Scientist: The target is a DUF3168 domain-containing protein from Sphingomonadales, possibly just one domain of it: MIERFLQGLRGKMEDPDDYACVLVVLPEDLDPSERHYRFSIHIDAELRLAGAGYSVGGGTLYRNVDFESDGEGEDEIVSTILDLGATDIDAARAVLRLHLPELGAPVGTLVQYDDHEDRFDGEQWHLGEPRSIEEI

The starting design is a 72-residue minibinder: MSKLLRKLIEMFRQAKTDKQREILAKEIEKIGRYDGFDVEIKGDKEKDEWEIEISRNGKTIIRIVDDFFRLR

Co-folded model of the target and the binder:
Amino acid sequence: MIERFLQGLRGKMEDPDDYACVLVVLPEDLDPSERHYRFSIHIDAELRLAGAGYSVGGGTLYRNVDFESDGEGEDEIVSTILDLGATDIDAARAVLRLHLPELGAPVGTLVQYDDHEDRFDGEQWHLGEPRSIEEI
Amino acid sequence: MSKLLRKLIEMFRQAKTDKQREILAKEIEKIGRYDGFDVEIKGDKEKDEWEIEISRNGKTIIRIVDDFFRLR
Repeated sequence: MIERFLQGLRGKMEDPDDYACVLVVLPEDLDPSERHYRFSIHIDAELRLAGAGYSVGGGTLYRNVDFESDGEGEDEIVSTILDLGATDIDAARAVLRLHLPELGAPVGTLVQYDDHEDRFDGEQWHLGEPRSIEEI
Repeated sequence: MSKLLRKLIEMFRQAKTDKQREILAKEIEKIGRYDGFDVEIKGDKEKDEWEIEISRNGKTIIRIVDDFFRLR
């Protein structure tokens, strides 16, 4: 049902989507230049070399985690986002698992795809867990 | 929040043209209200930036600021 709706919407937009969305969530606050030169250009190159995808953009994610303390309910977690298009999700995930730690991705980095994620714990990746950030 | 709303937001963030973003923004706003969320989308064409703010009952849950410091 959702897929039929999305397919119709893509037709209305006249831009058929030939890749799947993959999102890298870095638990650190990088400005766009730092994100680009430390991560995006390298990840884009590796994905293209593997024929697995490419980088499509990036951004900053601000999450309000816990408003039970009323006076100071603005504690925000800030994360950096890499937006990727995967032509082969499994291959893209493998490229990311290999290169994100090499590029210095911190503990807690997530690679999200559809309803799942791979999570870096500083030594290894935990694959296929349910998404911990449902809004994106 | 529903899977449909999340996927629409993903499509918006990866859209290539302002026309596509306009179409998606209308759908996101509609589906957001259906899900019980206020979704506000703002653009700054001078900086080529987009901000998506999702709130409920007047309280912001999440804010995403996309920029075009990218390889396109």

How does it sit?

Colleague: All the structures and outcomes here are computed predictions, with no experiment behind them. The binder's third strand pairs with the target's backbone from G58 to N64. Its first helix lies across hydrophobic and charged target residues, its second covers target L9 and M13, and its tail rests near target P32 and H36.

Scientist: What does K to M at position 19 do?

Colleague: Binder K19, in the second helix, only grazes target E14. The candidate is level by the score. Methionine just brushes target M13, so the position seems peripheral.

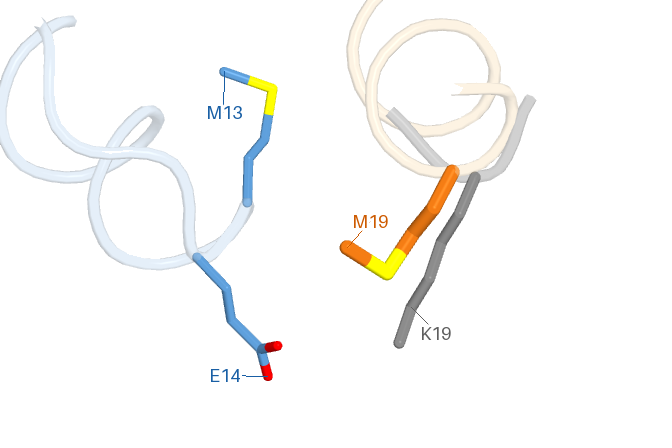
K to M at position 19 near target M13 and E14, with the old side chain gray, the new one orange and target residues blue. Here and below, any dashes link polar atoms that lie close in one sampled model; a bond that most other predictions lack is treated as absent in the text.

Scientist: And Q to T at position 20?

Colleague: Binder Q20 touches target M13 and D15, hydrogen bonding to the latter. The score hardly moves. Threonine keeps these contacts, so a shorter polar group apparently suffices. Ties are not carried forward.

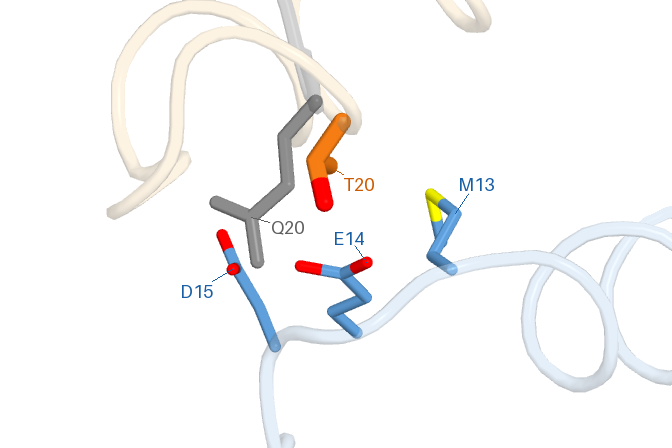
Q to T at position 20, with target M13, E14 and D15.

Scientist: What about E to D at position 10 with I to L at position 61?

Colleague: Binder E10, in the first helix, touches target C21 and forms a salt bridge with target R131, while binder I61 pairs with target N64 through the backbone. The two designs score alike. The C21 contact goes, but the bridge and pairing survive, probably preserving what matters.

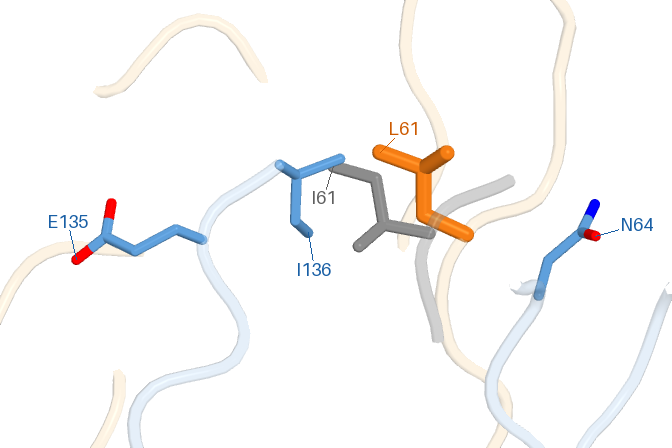
I to L at position 61, with target N64, E135 and I136.

Scientist: How does R to A at position 13 fare?

Colleague: Binder R13, in the first helix, lies against target I81 and forms a salt bridge with target D83. By the score, this candidate is inferior. Alanine scarcely reaches D83, suggesting that arginine's length, charge or both are useful.

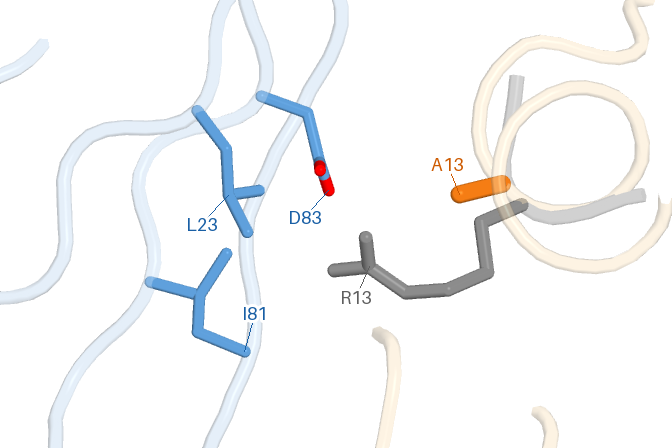
R to A at position 13, with target L23, I81 and D83.

Scientist: And R to K at position 70?

Colleague: Binder R70, in the tail, touches target G57. The result is a tie. Lysine finds no lasting partner, so that contact seems dispensable.

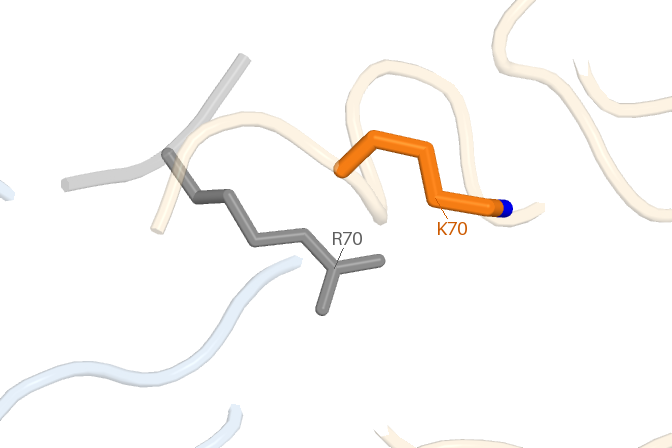
R to K at position 70, with the old binder overlaid on the new pose and no target residue close enough to draw.

Scientist: What of I to V at position 23 plus R to K at position 63?

Colleague: Binder I23 meets target M13, and binder R63 lies against target Y62 while pairing with its backbone. The score is essentially unchanged. Both replacements keep those contacts, as their similar chemistry would suggest.

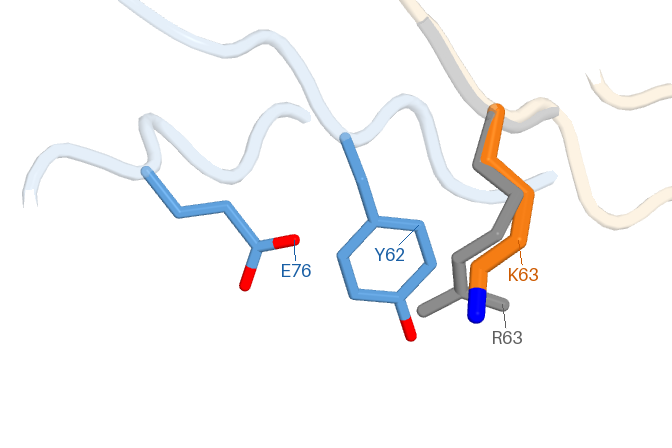
R to K at position 63, with target Y62 and E76.

Scientist: And Q to R at position 20?

Colleague: Binder Q20 contacts target M13 and D15. This candidate comes out even. Arginine keeps M13, bonds to the D15 backbone and forms a salt bridge with target D17. Contacts lost elsewhere, with target L9 and R10, may offset that.

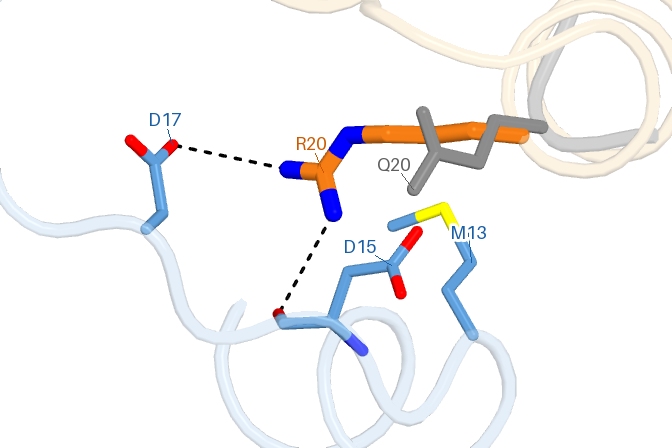
Q to R at position 20, with target M13, D15 and D17.

Scientist: What happens with Q to L at position 14?

Colleague: Binder Q14, in the first helix, sits against target Y19, C21 and V56 and hydrogen bonds to the backbone of target L84. The candidate is superior by the score and becomes the working design. Leucine gives up that bond but touches C21 and V56, while binder R13 gains target L23. This largely hydrophobic patch probably prefers a nonpolar partner.

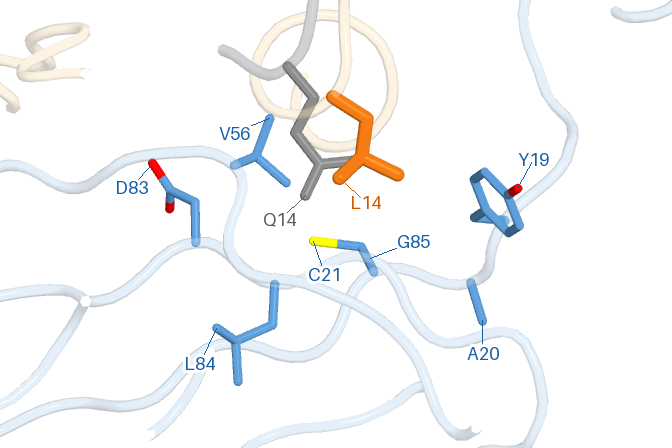
Q to L at position 14, with target Y19, C21, V56 and L84.

Scientist: And R to W at position 6?

Colleague: Binder R6, in the first helix, forms a salt bridge with target D115 and touches the like-charged target R131. The substitution proves inferior by the score. Tryptophan shifts to target I133 and E134, which may not repay the lost contacts.

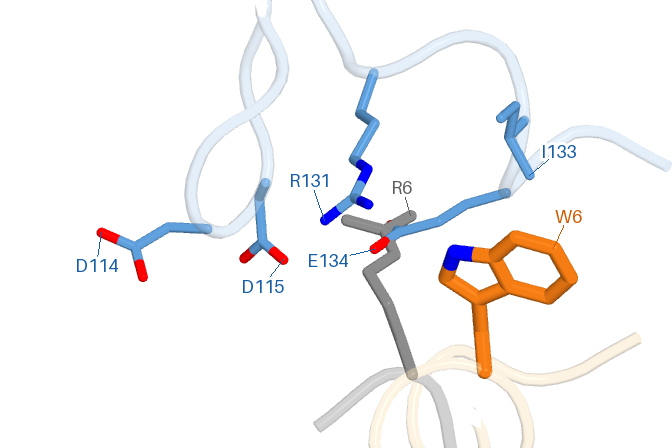
R to W at position 6, with target D115, R131, I133 and E134.

Scientist: How about L to R at position 14 with I to L at position 23?

Colleague: Binder L14 covers target C21 and V56, and binder I23 meets target M13. The pair is inferior by the score. Arginine touches only target Y19, and the new leucine turns to target L9. Uncovering the hydrophobic patch is a plausible cause, though neither substitution is isolated.

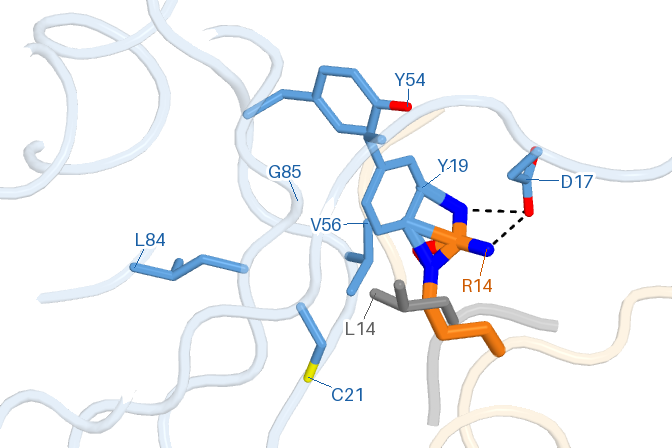
L to R at position 14, with target Y19, C21 and V56.

Scientist: And T to Y at position 60 with D to E at position 67?

Colleague: In the binder's third strand, T60 bonds through its backbone to target N64. Binder D67 touches target P32, forms a salt bridge with target R35 and pairs with target G58. The score stays about the same. Those contacts persist, tyrosine adds target Y62 and E76, and glutamate bonds to target T60. The contacts don't explain the lack of gain.

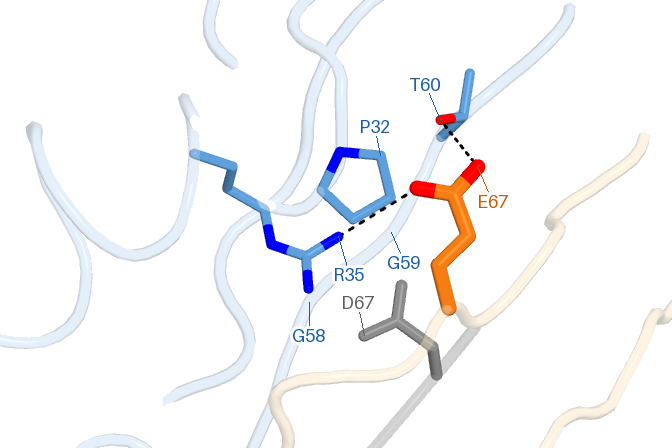
D to E at position 67, with target P32, R35, G58 and T60.

Scientist: What does R to L at position 6 do?

Colleague: Binder R6 still engages target D115 and R131. This candidate is far inferior by the score. Leucine makes no stable contact, so it probably sacrifices the salt bridge without even tryptophan's partial compensation.

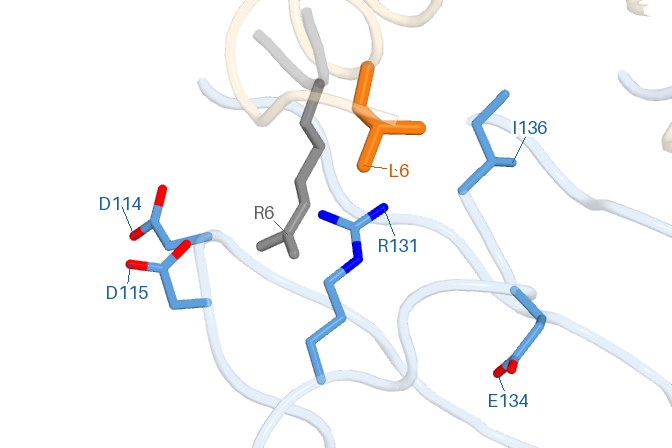
R to L at position 6, with target D114, D115 and R131.

Scientist: And K to S at position 3?

Colleague: Binder K3, early in the first helix, also forms a salt bridge with target D115. There is no real change in score. Serine has no consistent partner, so this bridge seems expendable, perhaps because binder R6 also pairs with D115.

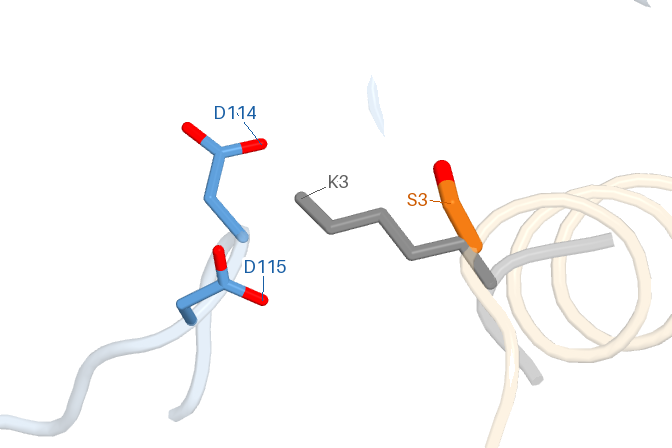
K to S at position 3, with target D114 and D115.

Scientist: What about R to W at position 6 with D to I at position 66?

Colleague: Binder R6 contacts target D115 and R131, while binder D66, in the third strand, sits near the similarly negative target D83. Superior by the score, this candidate becomes the working design, retaining binder L14. Tryptophan only skims target R131, and isoleucine lightly brushes target G58, G59 and D83. Since tryptophan alone is inferior on the same background, the gain points to position 66, probably through relief of charge repulsion.

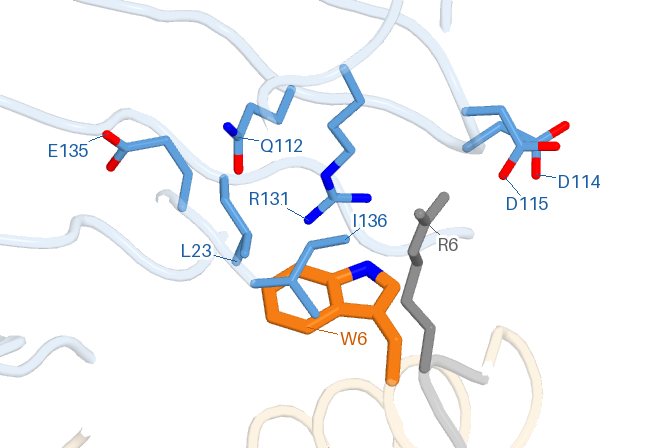
R to W at position 6, with target D114, D115 and R131.

Scientist: And L to E at position 14?

Colleague: Binder L14 now rests against target Y19, C21 and V56. By the score, the result is far inferior. Glutamate keeps only C21 and approaches target D83, which loses its salt bridge to binder R13. An acid likely suits neither the hydrophobic patch nor its negative neighbor.

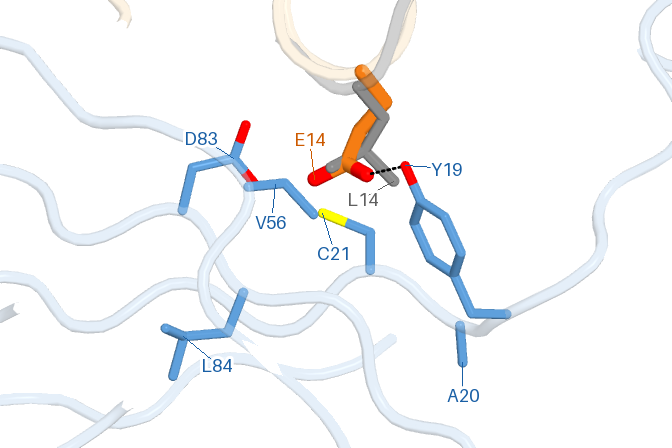
L to E at position 14, with target Y19, C21, V56 and D83.

Scientist: How does I to L at position 62 fare?

Colleague: Binder I62, in the third strand, touches target I136. The candidate ties with the working design. Leucine meets target L61 and R63 instead, apparently an even trade.

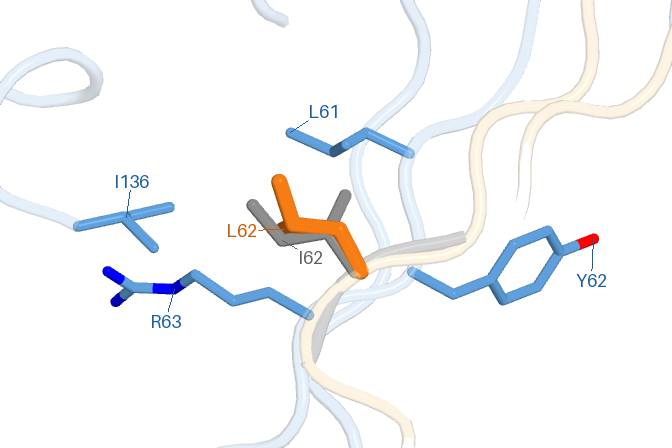
I to L at position 62, with target L61, R63 and I136.

Scientist: And F to E at position 69?

Colleague: Binder F69, in the tail, nestles against target P32, S33 and H36. This one is inferior by the score. Glutamate keeps H36 and forms a salt bridge with target R35, but both it and binder D67 lose target P32. The ring's broad surface seems worth more than the added charge pair.

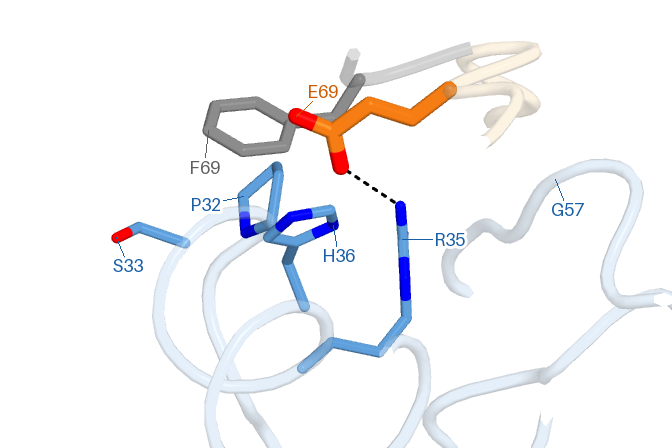
F to E at position 69, with target P32, S33, R35 and H36.

Scientist: What about W to M at position 6 with V to H at position 65?

Colleague: Binder W6 grazes target R131, and binder V65 pairs with target T60. The score is about level. Methionine reaches target I133, and histidine keeps the pairing, presumably because it depends on backbone atoms.

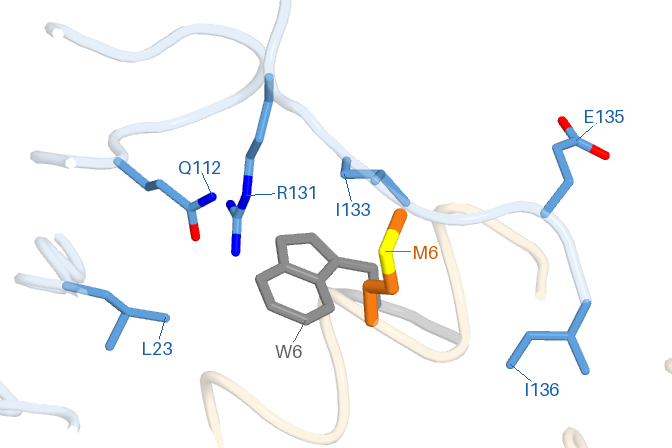
W to M at position 6, with target R131, I133 and I136.

Scientist: Which design is best overall?

Colleague: The one carrying Q to L at position 14, R to W at position 6 and D to I at position 66. It is far superior to the start by the score, and its interface is confidently predicted: MSKLLWKLIEMFRLAKTDKQREILAKEIEKIGRYDGFDVEIKGDKEKDEWEIEISRNGKTIIRIVIDFFRLR

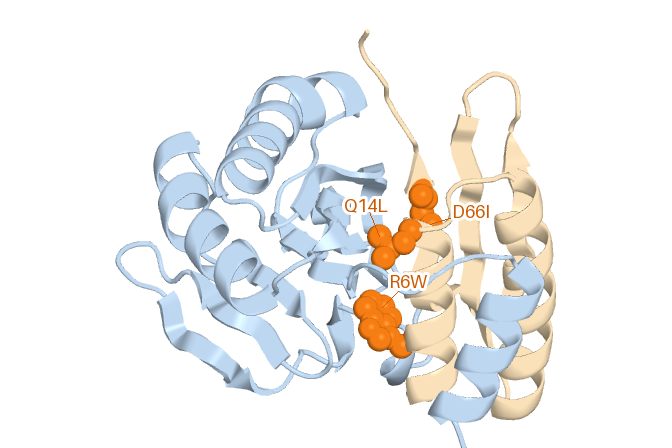
The whole final complex, with the target pale blue, the binder pale orange and side chains that differ from the start as orange spheres.

Scientist: So what does this target want from a binder?

Colleague: The predictions favor a nonpolar residue at binder position 14 against target C21 and V56, a long positive one at 13 beside target D83, and an aromatic ring at 69 over target P32 and H36. Near D83, they prefer uncharged isoleucine to aspartate at binder position 66. The binder's third strand holds its backbone pairing through several side-chain changes, and binder positions 3, 19, 20 and 70 tolerate the substitutions tried.

They disfavor acids at binder positions 14, 66 and 69, and alanine at 13. Replacing binder R6 alone with tryptophan or leucine also costs, so the tryptophan in the best design should not be read as a preference of this target.